# A nanobody against a Bathyarchaeota KEOPS subunit

Target, a KEOPS complex subunit (possibly one domain of it) from unclassified Candidatus Bathyarchaeota: MAEARIRLTYEDEATARAVHEAISPDNYQAPEGIDVEAEREGAMLRIRVKTRRLRSLLPTLDDLLACVQAAERALEAVEGRKI

Starting nanobody (VHH): QVQLVESGGGPVEAGGSLRLSCAASGRTSDIYAMAWFRQAPGKEREFLSVLYMSDNSKSIADSVKGRFTMSRDPAKITVYLQMNGLKPEDTAVYYCAASTEIIYSPKITALDFDDWGQGTQVTVSS

Here is the predicted structure of the unmutated complex.
């Protein structure tokens, strides 16, 4: 079992909440054998990615972080200051 | 889990230099990043520099760019802050911090770090 823990801190809770939703199971489907857990505390997100195979970890992180970046850009485009 | 001890602070005259050290112990193989912060009286902790342990890449705050340089000892988990051209405004307690999590925050702040040293005082006289 391999694990990565990622921390993202935003300027406001609304931004953290939107990013948290973008990577929720409803909007992000993890590959089989991979667990993605995300918890939000105010403006902070903690993400844990667990996989049985170490070589799956980096591609999964890349995919997950791309989803995070897409959500951040969408928020900037709509208001630019949902902070 | 990770213990941090700063050293090298003290009094210094304006224009002078100091080198701060931070020695890490404990579960040091888990450290993802180490950083320097400072806190002047009545102010919040200010980010100065971060060094990522995997590739030794680093970033430094604009406010001290060109004067402060962060580095590490390749043989051990010790990081340094070389401070040149010190000004009275640099008077503060300087803190070392460490994170065992990947930091992907848009802007690095004190909230990105769980492990902190006790701090070392730097006092710059004019």
């Amino acid at each position: 079992m391999a694990e990565a823990r990622i921390r993202l801190t935003y300027e406001d809770e609304a931004t953290a909440r939107a990013v948290h939703e973008a990577i929720s199971p409803d909007n992000y489907q993890a590959p089989e054998g991979i667990d993605v857990e995300a918890e939000r505390e105010g403006a902070m997100l903690r993400i844990r990615v667990k996989t049985r195979r170490l070589r799956s970890l980096l591609p999964t992180l890349d995919d997950l972080l791309a989803c995070v970046q897409a959500a951040e850009r969408a928020l900037e485009a709509v208001e630019g200051r949902k902070i | 889990q990770v213990q941090l001890v700063e050293s090298g602070g003290g009094p210094v005259e304006a224009g002078g230099s100091l080198r701060l050290s931070c020695a890490a112990s404990g579960r040091t193989s888990d450290i993802y990043a180490m950083a320097w912060f400072r806190q002047a009286p009545g102010k919040e902790r200010e980010f100065l520099s971060v060094l990522y342990m995997s590739d030794n890449s680093k970033s430094i705050a604009d406010s001290v760019k060109g004067r402060f340089t962060m580095s590490r000892d390749p043989a051990k988990i010790t990081v340094y802050l070389q401070m040149n051209g010190l000004k009275p405004e640099d008077t503060a307690v300087y803190y070392c911090a460490a994170s065992t999590e990947i930091i992907y925050s848009p802007k690095i702040t004190a909230l990105d770090f769980d492990d902190w040293g006790q701090g070392t005082q730097v006092t710059v006289s004019s």

Residues are numbered sequentially along each chain, without an antibody scheme. All structures and outcomes here were computed, and none was measured in an experiment.

The site centered on a target strand running from A4 to T9, with M44 and R46 in another strand, Y10, E11 and I83 in loops, and L61, L64, L65 and E72 in helices. The starting nanobody met it through CDR3, where every mutation lay. Binder I102 and Y104 made backbone hydrogen bonds along the strand, while binder E101 and D114 formed salt bridges with target R7 and R46. Each mutant was built on the current lead and compared with it.

## CDR3 side chains near target R7

I103V was expected to reduce affinity. Binder I103 had only grazed target R7, yet with valine, one methylene shorter, the complex could not be modelled with confidence. So marginal a contact did not explain the result.

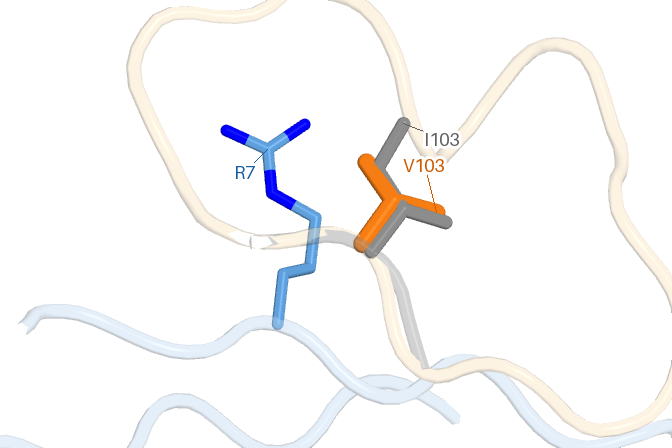
Binder I103V beside target R7, with the old side chain gray, the new one orange and target residues blue. Each close-up shows one of several predicted models, with close polar atoms joined by dashes; only those that persist from model to model count as bonds in the text.

L111E weakened predicted binding. The leucine had rested against target T9 while its backbone hydrogen-bonded to target R7, and the mutant had no reliable placement. A charged carboxylate was probably a poor substitute for that nonpolar contact.

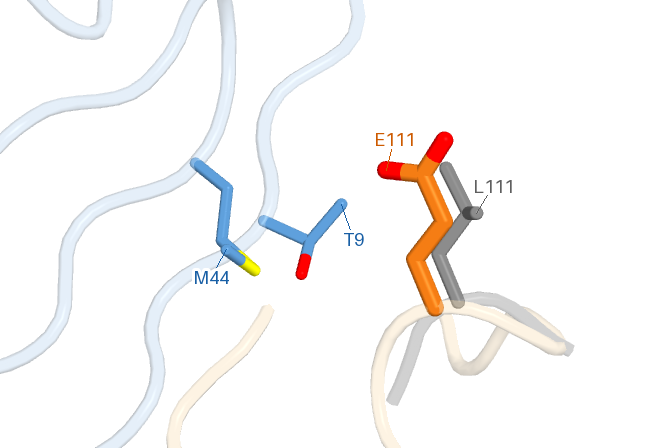
Binder L111E with target T9 and M44.

With F113D, predicted binding was weaker. Binder F113 had made little contact with target R7, and the aspartate version did not dock convincingly, despite the nearby positive charge. The ring may have supported the loop itself, though the contacts could not show this. The starting design remained the current lead.

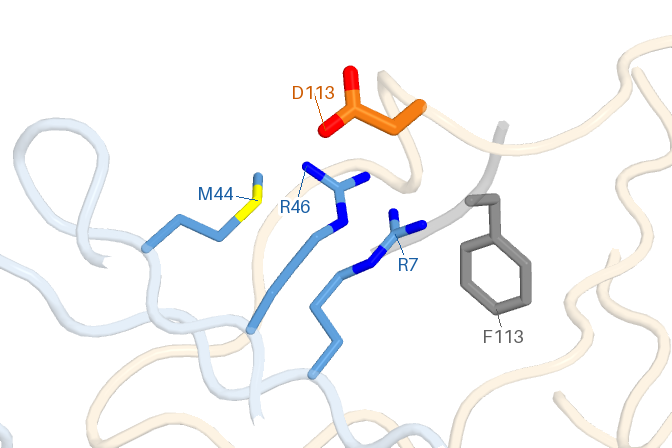
Binder F113D, laid onto the earlier design's pose, with target R7, M44 and R46.

## Between the target's strand and helix

Y104F was expected to enhance affinity. The tyrosine had packed against target L8, L65 and Q69 and hydrogen-bonded to Q69. Phenylalanine gave up that bond but kept the packing and the backbone pairing with target R7, and also reached target V68. Elsewhere, binder E101 settled against target R46, and binder S105 and D112 added contacts with target T9. A ring without a hydroxyl seemed to suit these largely hydrophobic surroundings, and the mutant became the current lead.

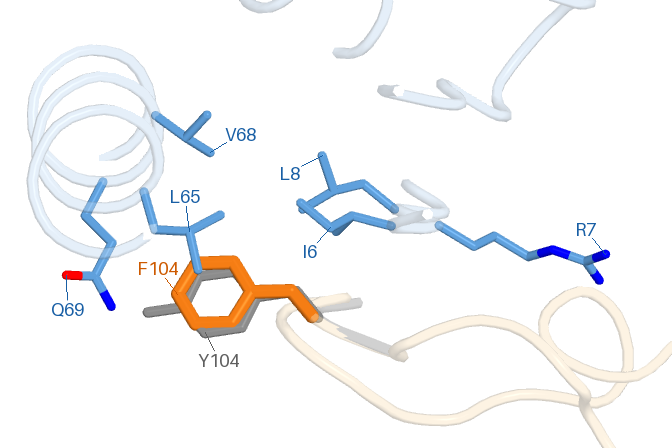
Binder Y104F among target I6, R7, L8, L65, V68 and Q69.

P106R left predicted binding about the same. Proline had lain against target Y10 and I83. Arginine lost Y10, but stayed on I83, hydrogen-bonded to its backbone and formed a salt bridge with target E76. Binder F104 picked up target I6, while packing was lost around target R46, Q69 and T9. Gains and losses apparently cancelled, and proline was kept.

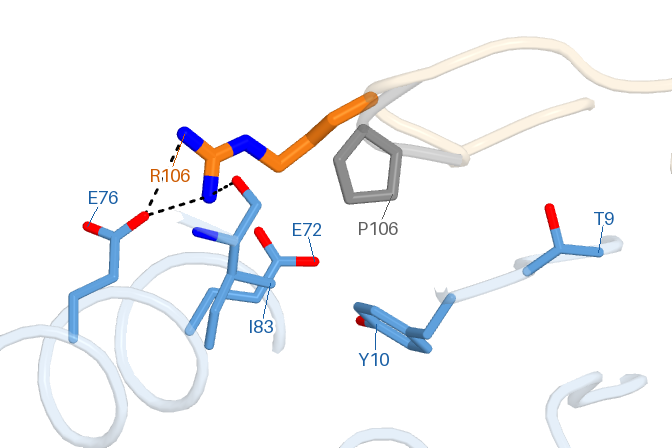
Binder P106R with target T9, Y10, E72, E76 and I83.

Predicted binding was much weaker for F104Y+S105G, which had no dependable docked structure. Binder F104 had occupied the hydrophobic patch, and S105 had packed on target L8 and T9 and hydrogen-bonded to T9. Tyrosine had been accommodated in the starting design, so the size of the drop may have owed much to glycine, which removes the hydroxyl and loosens the backbone. The lead did not change.

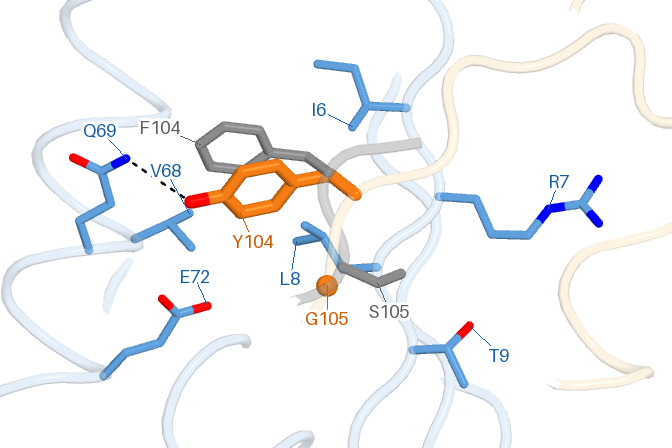
Binder F104Y+S105G with target I6, R7, L8, T9, V68, Q69 and E72.

## Charged and polar contacts across the strands

E101D+K107R was expected to enhance affinity greatly. The shorter acid at 101 kept the salt bridges to target R7 and R46 and added one to target R5, though it no longer packed on R46. Binder K107 had just brushed target T9, whereas arginine formed a salt bridge with target E11. Binder F104 traded target Q69 for I6, D112 lost its backbone bond to target R7, and D114 lost its bridge to target R46. Better charge pairing at both ends of the strand plausibly outweighed these losses, but neither mutation could be credited alone. Both entered the current lead.

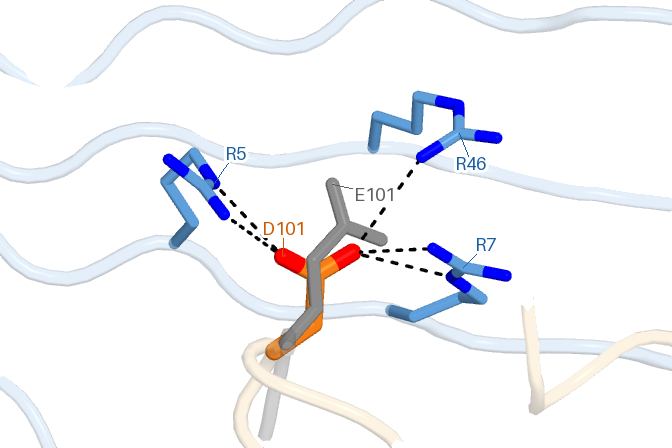
The E101D mutation of binder E101D+K107R, with target R5, R7 and R46.

D101Y made predicted binding far weaker. Aspartate had paired with target R5, R7 and R46, and the tyrosine mutant could not be placed reliably. A bulky neutral ring cannot make salt bridges, which suggested that this arginine cluster called for an acid.

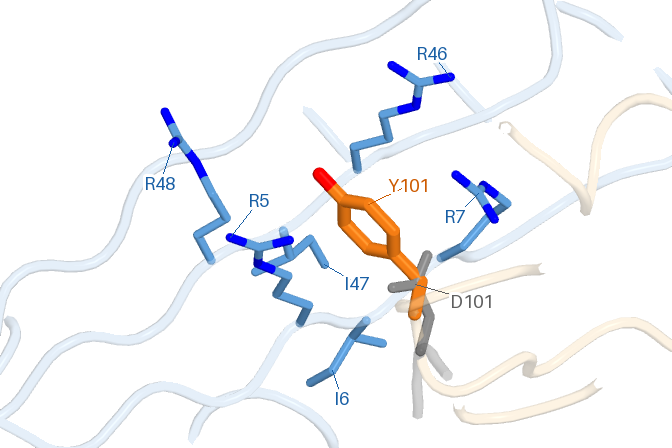
Binder D101Y with target R5, I6, R7, R46, I47 and R48.

A large loss of affinity was also predicted for D112P. The aspartate had packed against target T9 and hydrogen-bonded to it, and no convincing complex emerged with proline. Proline lacks both the carboxylate and the backbone NH, and its ring may have bent the loop unfavorably.

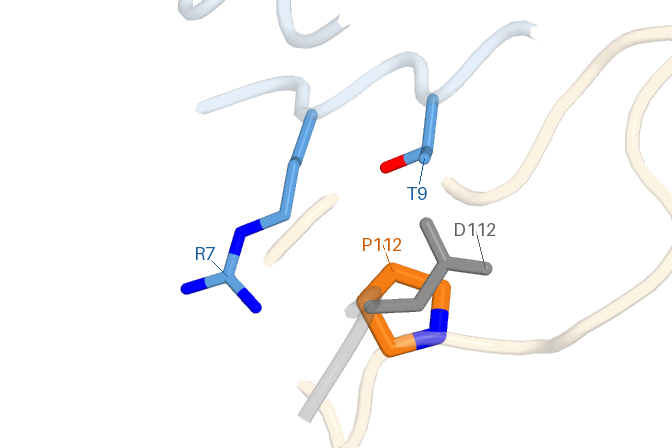
Binder D112P with target R7 and T9.

D114Q was expected to reduce affinity sharply. Neutral glutamine merely lay against target R7, where aspartate had made a salt bridge. Binder D101 also lost its bridge to target R46, L111 lost its backbone bond to target R7, and F104 shifted from target I6 to Q69. In this background, removing the charge seemed to unsettle neighboring contacts. The current lead kept D101, D112 and D114.

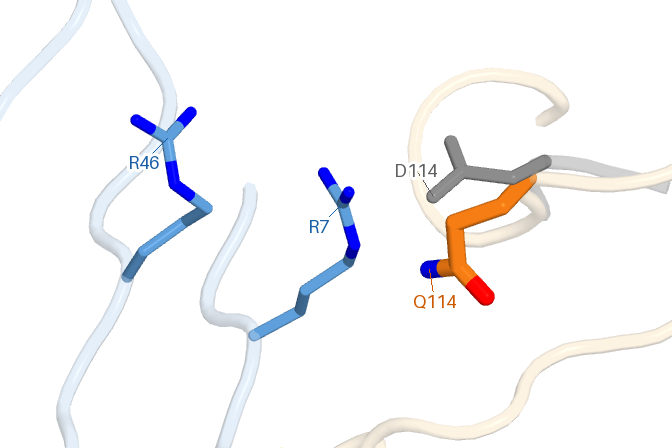
Binder D114Q with target R7 and R46.

## Along the target strand, from R5 to E11

Predicted binding was much weaker with L111F. Like leucine, phenylalanine packed on target T9 and kept the backbone bond to target R7. Binder F104 moved from target I6 to Q69, S105 gained packing on target L8, and D114 regained its bridge to target R46. These contacts did not account for so large a drop, but hydrophobicity alone appeared insufficient at 111.

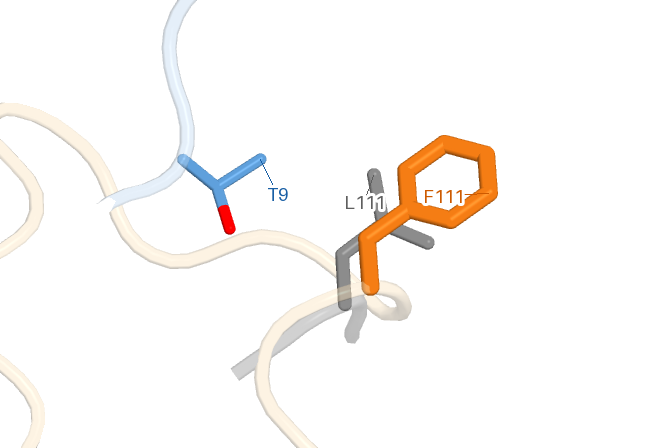
Binder L111F against target T9.

D101P+R107K was expected to lower affinity substantially, and its binding mode was uncertain. The original residues had made salt bridges to the target's arginine cluster and E11, respectively. Lysine kept the positive charge and had been accommodated earlier, so suspicion fell more on proline, which removed the acid and constrained the backbone beside binder I102. The pair did not separate the two effects.

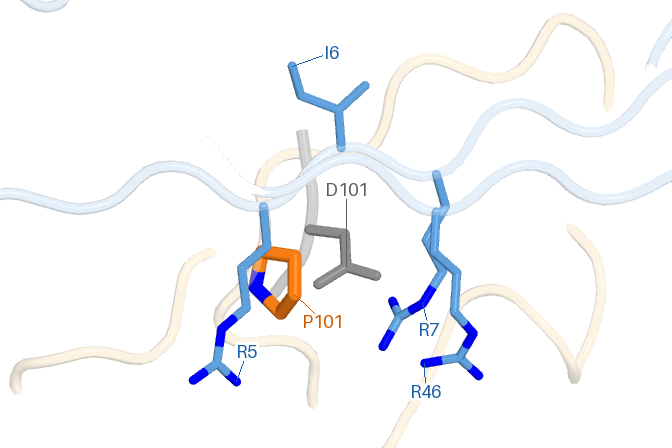
The D101P mutation of binder D101P+R107K, with target R5, I6, R7 and R46.

S105Y greatly weakened predicted binding. Serine had hydrogen-bonded to the backbone of target T9, and the mutant found no trustworthy position on the target. Tyrosine carries its hydroxyl on a much larger side chain, which probably could not fit so close to the strand.

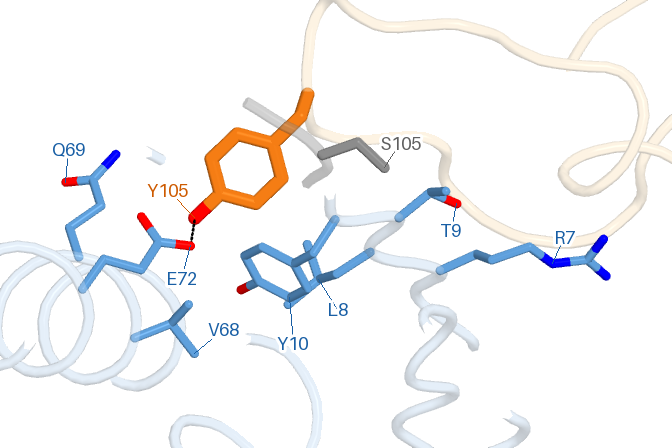
Binder S105Y with target R7, L8, T9, Y10, V68, Q69 and E72.

For T100Y+R107W, predicted binding was far weaker, with no well-defined complex. Binder T100 had hydrogen-bonded to target R5, and R107 had paired with target E11. Large aromatics may have crowded either end of the strand, and tryptophan could not supply the charge. Their separate effects were unknown.

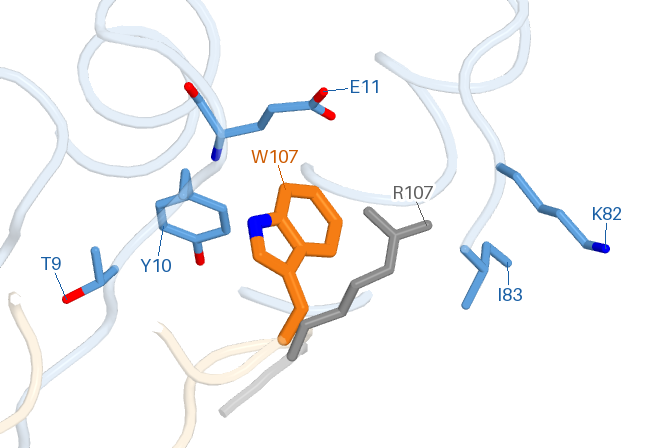
The R107W mutation of binder T100Y+R107W, with target T9, Y10, E11, K82 and I83.

I102L+L111N was expected to reduce affinity heavily and could not be docked with confidence. Binder I102 had paired with the backbone of target R5 and R7 and packed on I6, while L111 had covered target T9. Leucine lacks the beta branching that favors strands, and asparagine made position 111 polar, so either could have contributed. None of the mutants in this section was carried forward.

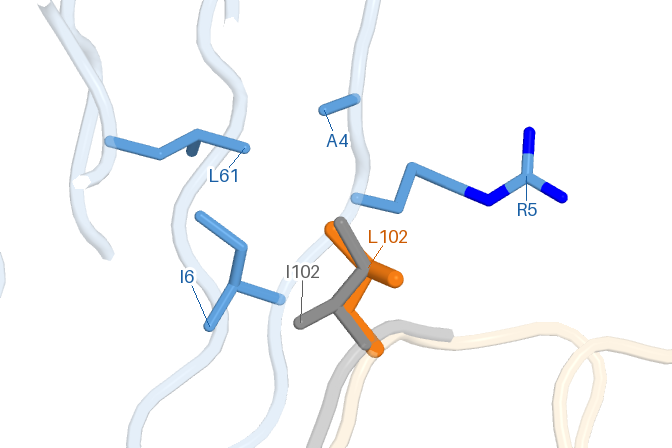
The I102L mutation of binder I102L+L111N, with target A4, R5, I6 and L61.

## CDR3 positions 109 to 114

With T109A, predicted binding was stronger. Threonine had scarcely met target T9, whereas alanine packed against it, and binder D114 recovered its salt bridge to target R46. The smaller side chain may have let the loop sit closer. This mutant became the current lead.

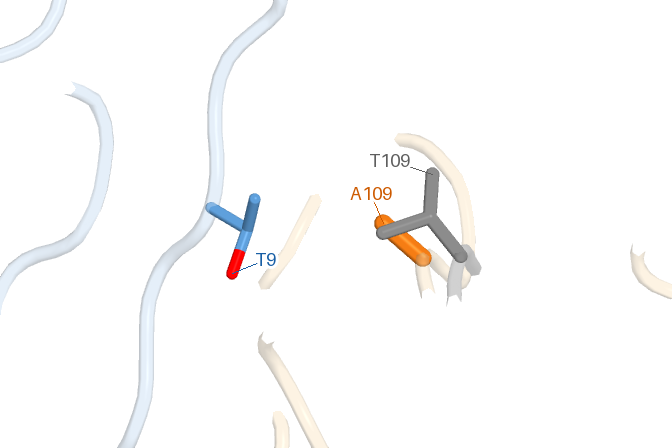
Binder T109A against target T9.

A110P+D114Q left expected affinity essentially unchanged. Neither alanine nor proline at 110 had a lasting contact with the target. Glutamine replaced the salt bridges to target R7 and R46 with packing on R7, and binder D101 again lost its bridge to R46. D114Q alone had been very costly, so A109 or P110 may have compensated, although the contacts did not reveal how. The pair was not adopted.

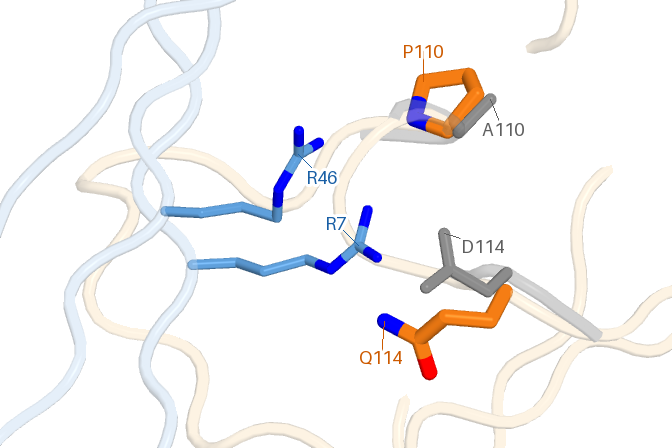
Binder A110P+D114Q with target R7 and R46.

## The assembled interface

The best design was the lead carrying E101D+Y104F+K107R+T109A: QVQLVESGGGPVEAGGSLRLSCAASGRTSDIYAMAWFRQAPGKEREFLSVLYMSDNSKSIADSVKGRFTMSRDPAKITVYLQMNGLKPEDTAVYYCAASTDIIFSPRIAALDFDDWGQGTQVTVSS

Its interface was modelled with confidence, and its predicted binding was much stronger than that of the starting nanobody.

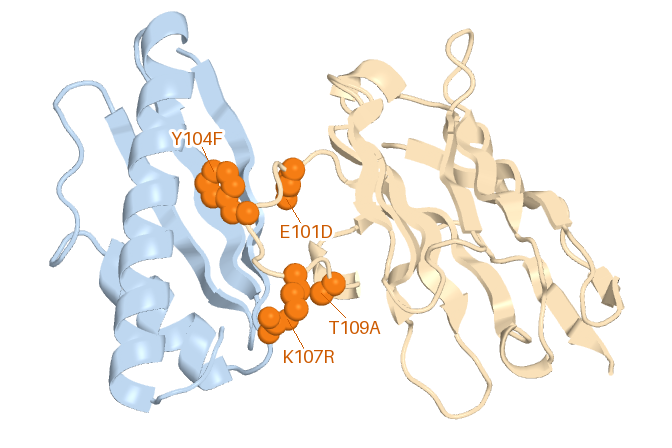
The final complex, with the target pale blue, the binder pale orange and side chains that differ from the start as orange spheres.

## What the target wants from a binder

The predictions favored a CDR3 that paired with the target strand through the backbone of binder I102 and F104. At 104 they preferred phenylalanine to tyrosine, with the final ring lying against target I6, L8, L64 and L65.

They also favored complementary charges: an acid at binder 101 facing target R5, R7 and R46, and arginine at 107 facing target E11, with aspartate and arginine supported as a pair. Binder T100 added a hydrogen bond to target R5. Aspartate was the safer choice at 114, though it was dispensable in one background.

Around target T9, the models favored small or modest side chains, namely binder S105 and D112 for hydrogen bonding and A109 and L111 for packing. Position 106 accepted proline or arginine.

The predictions argued against large aromatics at 101, 105 and 111, glutamate at 111 and proline at 112. They also favored leaving binder I103 and F113 in place, although both had little contact with the target.